# Designing a minibinder for the DNA ligase LigD

The target is LigD, an ATP-dependent DNA ligase that partners with Ku in bacterial DNA break repair. The sequence used may represent a single domain.

Target sequence: MLEKYRKKRDFKETPEPAPGNSKKDLDKPIFVIQKHDASTLHYDFRLEIDGVLKSWAVPKEPPSKAGIKRLAIQTEDHPLEYADFEGEIPEGHYGAGKVEIWDKGTFKLKKFEEKEIIFTLDGEKLQGGYVMIKTKFGKEGKGWLLFKKKAE

Starting minibinder, 90 residues: QKKEVFELDQFVGDDTVTIKMELTDNSLKLKVKLKKKNGDIKEFSFEAEANSKKEALEKGKKFLKDQFKKKGYKKSEALQIAVFFEEVMQ

Predicted complex (target, then binder):
Amino acid sequence: MLEKYRKKRDFKETPEPAPGNSKKDLDKPIFVIQKHDASTLHYDFRLEIDGVLKSWAVPKEPPSKAGIKRLAIQTEDHPLEYADFEGEIPEGHYGAGKVEIWDKGTFKLKKFEEKEIIFTLDGEKLQGGYVMIKTKFGKEGKGWLLFKKKAE
Amino acid sequence: QKKEVFELDQFVGDDTVTIKMELTDNSLKLKVKLKKKNGDIKEFSFEAEANSKKEALEKGKKFLKDQFKKKGYKKSEALQIAVFFEEVMQ
């Protein structure tokens, strides 16, 4: 379930949390958006689904307006403990650079299918309806189109 | 005059590309911001007459493909940027 996360990291040499024995307390699913000042600046968008953080790298923060679409690249699932992570990953390790929380909150999942995810965010910065649609574009077939729904 | 504004953001290798499109009844404007891995920013733009959204997207697609090839991207990368723009903006 978190094998790819473990394979890419050396927990003895980076501050990132190892997958733990954390027990889920399923009140409301969380989301987090982490600004990652790496060699390529990006934002990591994470949604708690089925006990893990489903994760995407986004070139800019998820949009606050309709009419803006971003190609988001799905990355490995992350442990829930990562939602609170801020810190510096040293040079020479996967994802070296500074990580800080840009937005966080809860979300309501409306649809979760192989090629389409629909949800409503309730964050400190971002609120409202969002869509992610799987595309053939993006590296290694991991591309999704991320955009905000127009207000009703 | 109706004015529609769109934005598409994507990764291309280690670089990032923002394409902003303004479309009116008879014109297309594209502004492209290319942020290189090293932090360098290159901006370039395109304007053309277009009498439909379809024509605008076709002209924009051609411009993007040609420009990214000129900027040293592989033919496959330039084509993907152009096709993705056309498909997503429809």
């Amino acid at each position: 379930m978190l094998e790819k996360y473990r394979k890419k990291r050396d927990f003895k040499e980076t501050p990132e949390p190892a997958p733990g024995n954390s027990k889920k307390d399923l009140d409301k699913p969380i989301f987090v958006i982490q600004k990652h000042d790496a060699s390529t600046l990006h934002y990591d968008f994470r949604l708690e689904i089925d006990g893990v953080l489903k994760s995407w790298a986004v070139p800019k923060e998820p949009p606050s307006k309709a009419g803006i679409k971003r190609l988001a690249i799905q990355t490995e699932d992350h442990p829930l403990e990562y939602a609170d992570f801020e810190g510096e990953i040293p040079e020479g390790h996967y994802g070296a650079g500074k990580v800080e929380i840009w937005d966080k909150g809860t979300f309501k999942l409306k649809k979760f299918e192989e090629k389409e995810i629909i949800f409503t965010l309730d964050g400190e910065k971002l609120q409202g309806g969002y869509v992610m649609i799987k595309t053939k574009f993006g590296k290694e077939g991991k591309g999704w189109l991320l955009f905000k729904k127009k207000a009703e | 005059q109706k004015k529609e504004v769109f934005e598409l953001d994507q990764f291309v290798g280690d670089d990032t590309v923002t394409i902003k499109m303004e479309l009116t009844d008879n014109s297309l404007k594209l502004k492209v911001k290319l942020k290189k891995k090293n932090g360098d920013i290159k901006e370039f733009s395109f304007e053309a007459e277009a009498n439909s959204k379809k024509e605008a997207l076709e002209k924009g697609k051609k411009f993007l493909k040609d420009q990214f090839k000129k900027k040293g991207y592989k033919k496959s990368e330039a084509l993907q940027i152009a096709v993705f723009f056309e498909e997503v903006m429809q």

The site centers on a target strand running through I68, K69, R70, L71 and I73. Around it lie strand residues H42, A57, V58 and L145, and loop residues including T40, P59, K60, G67, T135 and F137. The binder meets it mainly with its first strand and second helix.

Every structure and binding outcome here comes from computation, not from measurement. Each design adds substitutions to the running best, initially the starting binder, and is compared with it.

## Q10L/V83E

What do Q10L in the first strand and V83E in the second helix do?

The modelled interface deteriorates sharply, so both are dropped. The binder shifts: L10 packs against target F137 where Q10 met L71, and E83 loses valine's hold on F137. New contacts form, but binder D9 loses its backbone hydrogen bond to target L71, suggesting disturbed strand pairing.

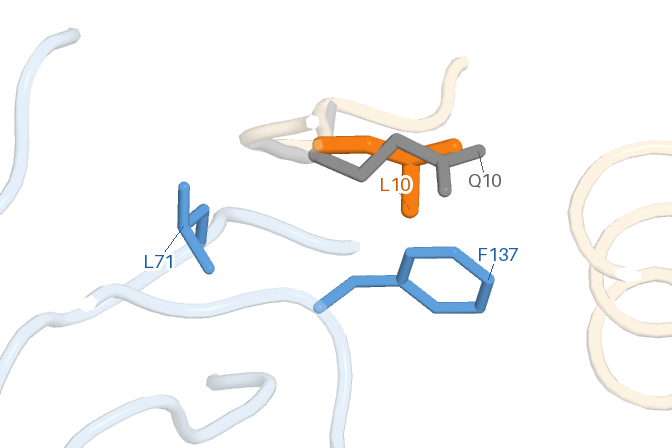
Q10L near target L71 and F137, with the old binder laid onto the new pose (old side chain gray, new orange, target residues blue). Throughout, dashed lines are the polar contacts of just the one model drawn; the discussion ignores those that don't recur across predictions.

## F6R/K37L

How does the binder fare with F6R in the first strand and K37L in a loop?

It scores far below the start, with no reliable pose, and neither substitution stays. Binder F6 and K37 only graze target G67 and S39, respectively, so their contacts hardly explain the drop.

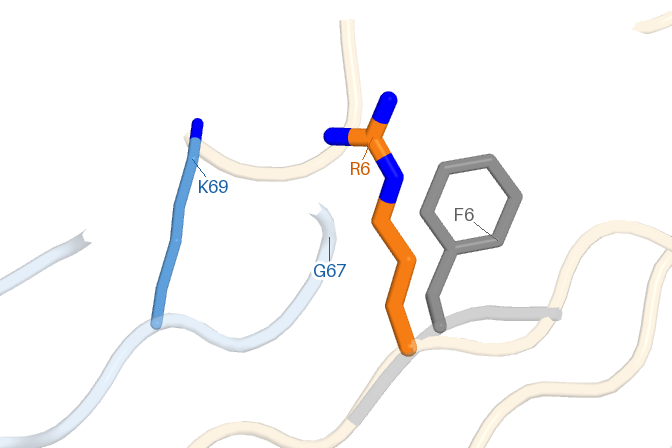
F6R beside target G67 and K69.

## E7L/F11W

What follows from E7L/F11W, both in the first strand?

The pair is predicted to impair binding severely and is discarded. Binder E7 forms salt bridges with target K60 and R70, while F11 nestles among target T40, H42, A57, V58, P59 and I73. Leucine removes the charge and tryptophan may crowd the pocket, but no dependable pose emerges to check either idea.

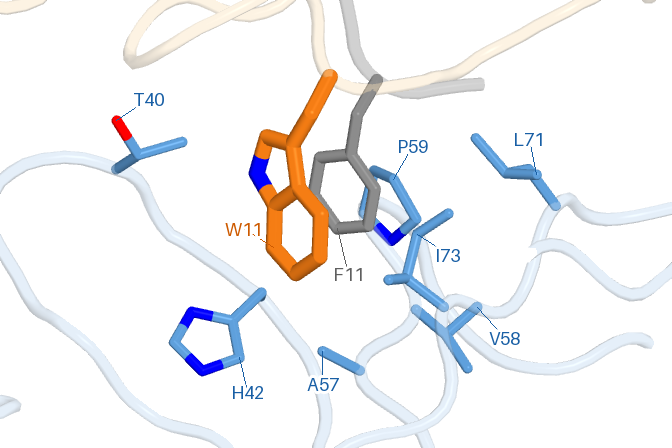
F11W among target T40, H42, A57, V58, P59, L71 and I73.

## V5P/V83E

What if V83E is paired with V5P, in the opening loop?

The modelled interface improves, making this the running best. Binder P5 brushes target G67 as valine did, and E83 keeps the packing on target F137, while binder V88 loses a backbone hydrogen bond to target K69. These contacts leave the gain unexplained, though V83E is evidently tolerable in this company.

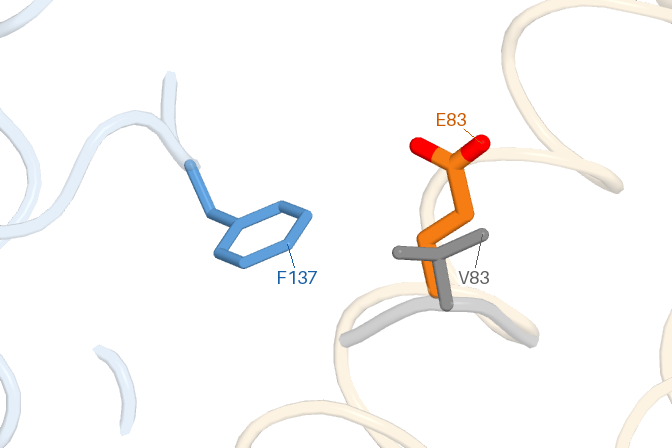
V83E beside target F137.

## P5Y/L8E

How does P5Y/L8E, at the beginning of the binder, compare?

It is a much poorer predicted binder, lacking a credible pose, and is set aside. Binder P5 and L8 lie only lightly against target G67 and K69, respectively. Glutamate might suit a neighboring lysine, but could be unwelcome near the nonpolar target L145.

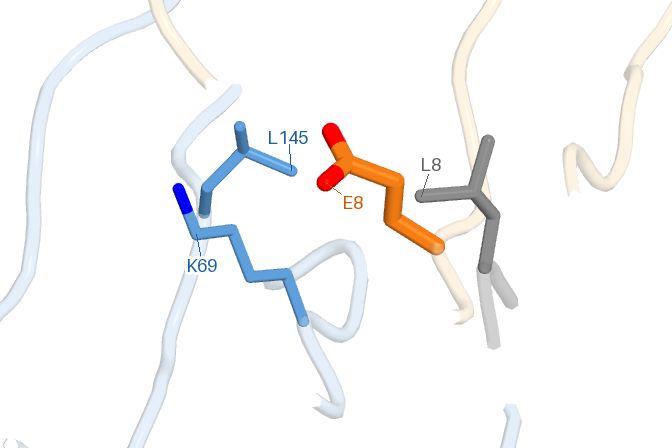
L8E near target K69 and L145.

## E4R/E7F

What happens when E4R/E7F replaces glutamates in the opening loop and first strand?

The design scores far below the running best, and both glutamates stay. Binder E4 pairs with target K150, and E7 with target K60 and R70. The variant cannot be placed reliably, perhaps because it removes these attractions and brings a positive charge to a basic surface.

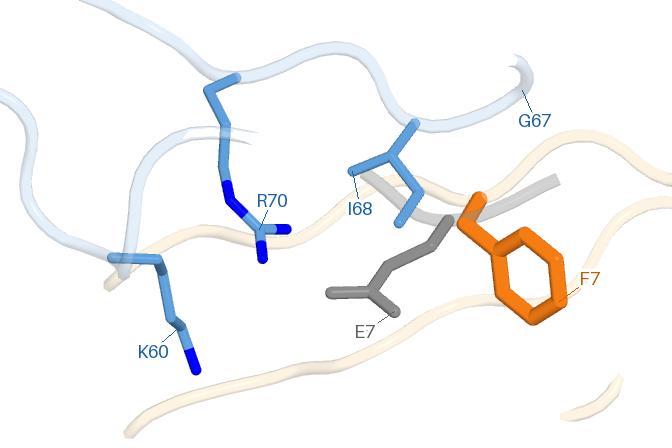
E7F near target K60, G67, I68 and R70.

## F6M/V88A

What comes of F6M in the first strand with V88A in the second helix?

Together they are predicted to boost binding, and both carry forward. Binder M6 touches target G67 and K69 more lightly than phenylalanine did. A88 still packs on target L145 and restores the backbone hydrogen bond to K69, while binder E87 gains a hydrogen bond to target T135. A smaller side chain may let the helix settle closer.

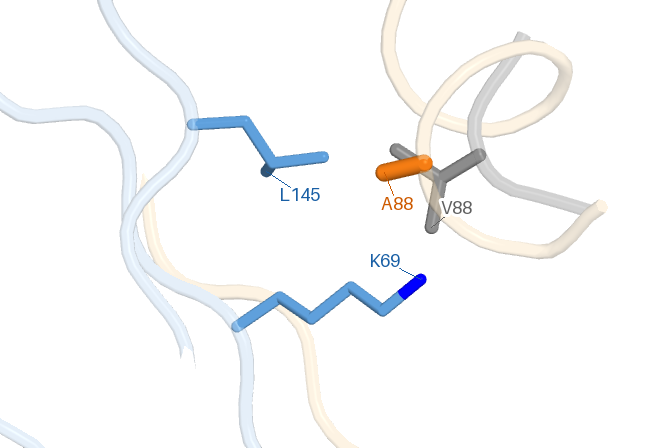
V88A beside target K69 and L145.

## D9L/E87M/A88T

How does D9L in the first strand combine with E87M/A88T in the second helix?

The modelled interface deteriorates badly, leaving the running best unchanged. Binder D9 makes salt bridges with target K60 and R70, which leucine cannot. Methionine cannot replicate E87's hydrogen bond to target T135, and threonine adds bulk by target L145. Without a trustworthy pose, the blame cannot be divided.

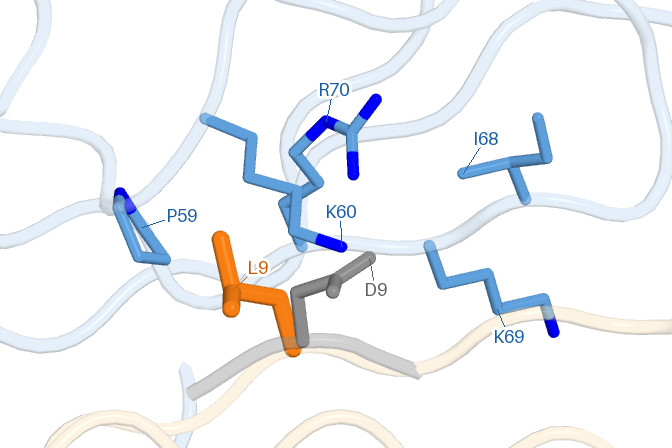
D9L near target P59, K60, I68, K69 and R70, with the variant laid onto the earlier design's pose.

## K36R/K75E

What is the effect of K36R in the third strand and K75E in the second helix?

Predicted binding is essentially unchanged, and neither is adopted. Neither binder position touches the target steadily before or after, which probably explains why even a charge reversal passes unnoticed.

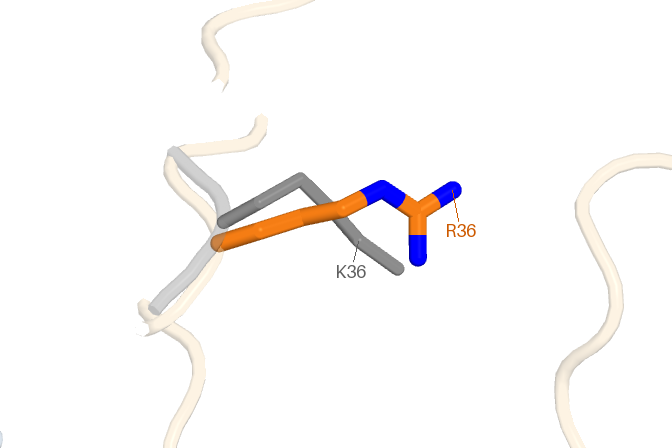
K36R, with no target residue close enough to draw.

## T18I/F84R

Where do T18I in the second strand and F84R in the second helix lead?

They are predicted to diminish binding greatly, yield no convincing pose, and are dropped. Isoleucine lacks the hydroxyl with which binder T18 can hydrogen-bond to target K60. Binder F84 rests on target L71, T135, F137 and L145, a largely nonpolar patch that may reject arginine's charge.

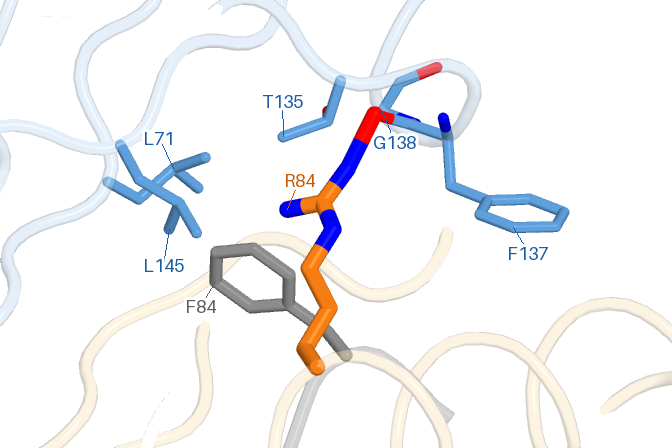
F84R near target L71, T135, F137, G138 and L145.

## T16P/F84L

What about F84L, together with T16P in the second strand?

This design also scores far below the running best and is discarded, its pose uncertain. Leucine keeps binder position 84 nonpolar but changes its shape. Binder T16 only skims target T40 and P59, yet proline removes a backbone hydrogen-bond donor and could distort the binder's own sheet.

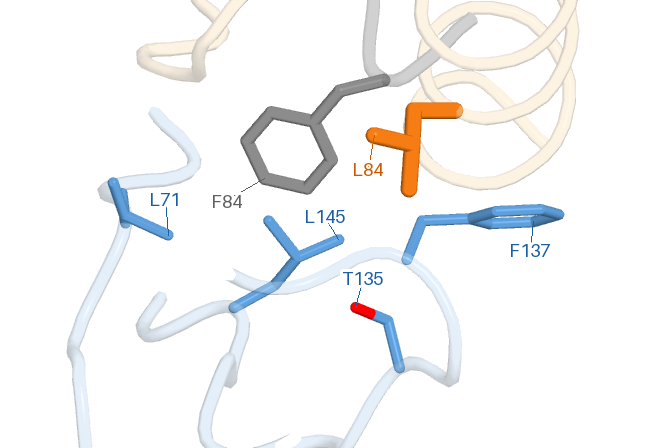
F84L near target L71, T135, F137 and L145.

## K37R/F84S/E87M

What does K37R in a loop do alongside F84S/E87M in the second helix?

The result is a better predicted binder and becomes the running best. Binder R37 packs against target S39, which lysine only grazed. Of F84's contacts, S84 keeps just target F137, while M87 trades a hydrogen bond for packing across target T135, F137 and L145. Methionine may take over space that serine frees, though no substitution is tested alone.

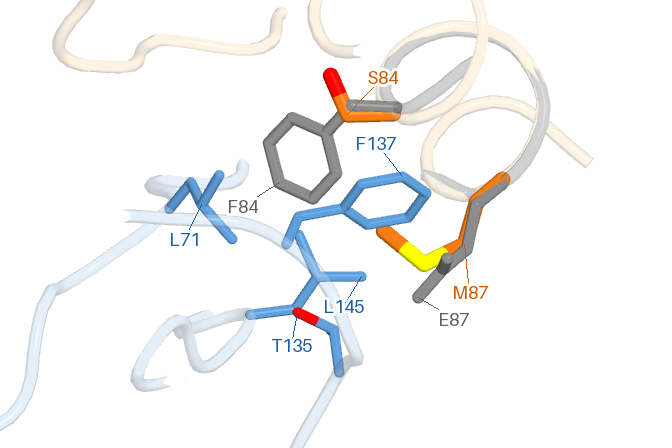
E87M and F84S against target L71, T135, F137 and L145.

## E7I/Q10N

How does the first strand respond to E7I/Q10N?

The design scores level with the running best and is not kept. Binder I7 loses the salt bridges but retains backbone hydrogen bonds to target G67 and K69 and packing on I68. N10 still meets target L71, and binder T16 now packs on target P59. E7's charge thus seems dispensable here. Isoleucine's preference for strands may help, or the earlier leucine and phenylalanine designs may have suffered from their partner substitutions.

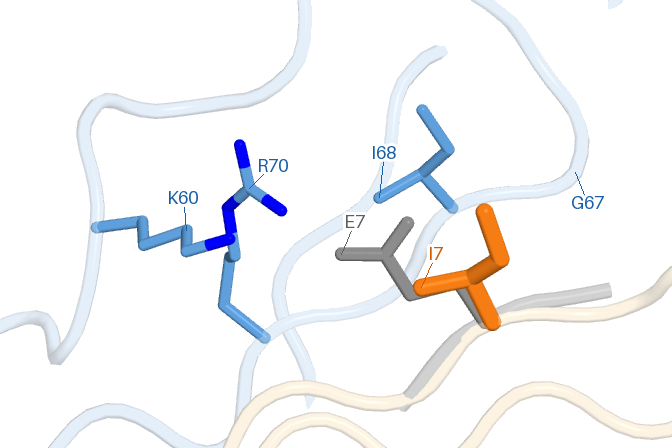
E7I near target K60, G67, I68 and R70.

## L8F/S84T

What changes with L8F in the first strand and S84T in the second helix?

The modelled interface is about as good, so the running best stands. Binder F8 reaches beyond target K69 to L71 and L145, and T84 stays on target F137. Binder A88 loses its packing on L145, however, so gain and loss may cancel.

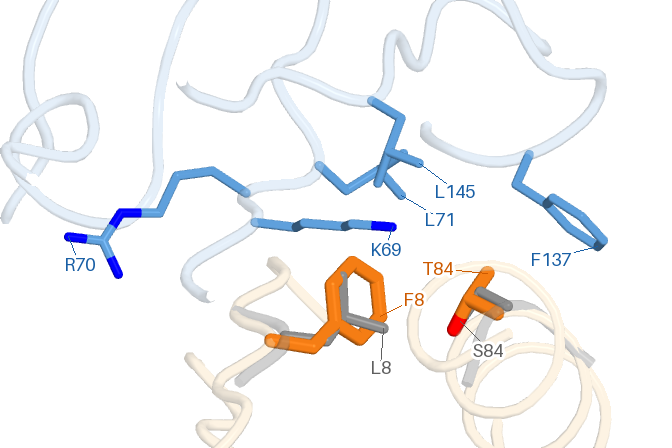
L8F and S84T near target K69, R70, L71, F137 and L145.

## Q10S/T16P/E83G

What results from Q10S/T16P in the strands plus E83G in the second helix?

The combination is predicted to impair binding heavily and is dropped. Binder S10 keeps target L71 and P16 packs on target T40, but G83 scarcely reaches target F137. Binder F11 loses target T40, H42 and A57. Proline may displace it, and glycine may loosen the helix.

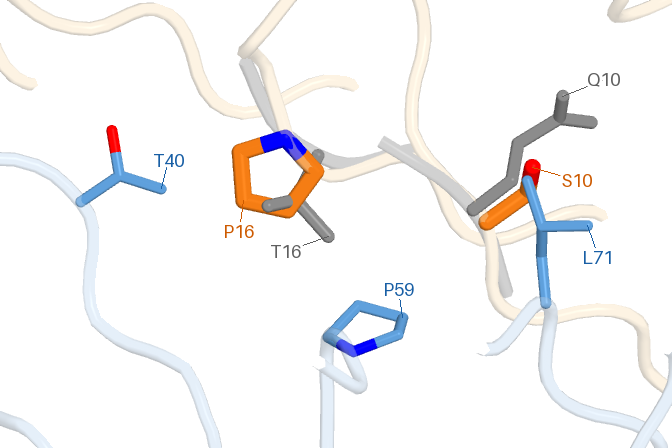
Q10S and T16P near target T40, P59 and L71.

## What this target wants

The best design overall carries V5P/F6M/K37R/V83E/F84S/E87M/V88A. It is a far better predicted binder than the start, with a confidently modelled interface.

Final sequence: QKKEPMELDQFVGDDTVTIKMELTDNSLKLKVKLKKRNGDIKEFSFEAEANSKKEALEKGKKFLKDQFKKKGYKKSEALQIAESFEMAMQ

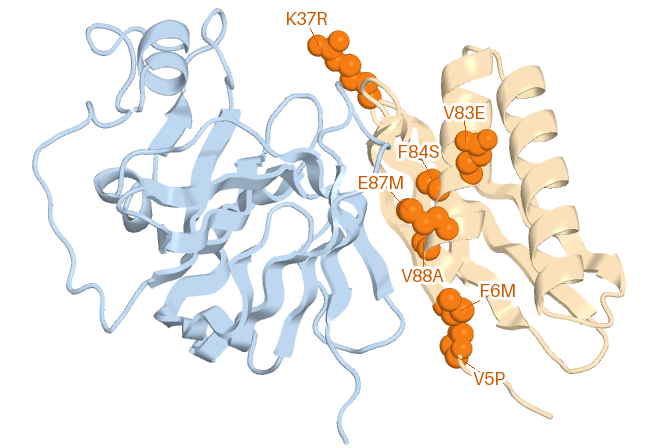
The final complex, with the target pale blue, the binder pale orange and side chains differing from the start as orange spheres.

The predictions favor a binder strand whose backbone pairs, through positions 7 and 9, with target G67, K69 and L71. The best design holds phenylalanine at 11 in the pocket around target H42 and V58, aspartate at 9 facing target K60 and R70, glutamate at 4 facing K150, and threonine at 18 bonding to K60. Position 7 can be glutamate or, alongside N10, isoleucine.

On the helix, the predictions favor covering target F137 and L145 with methionine at 87, flanked by serine or threonine at 84 and alanine at 88. Binder Q80 and E83 add packing on F137.

Substitutions to avoid include proline at 16, tryptophan at 11, leucine at 9, glutamate at 8, arginine at 4, 6 or 84, and glycine at 83. Each appears only in combinations, so these are cautions rather than isolated causes.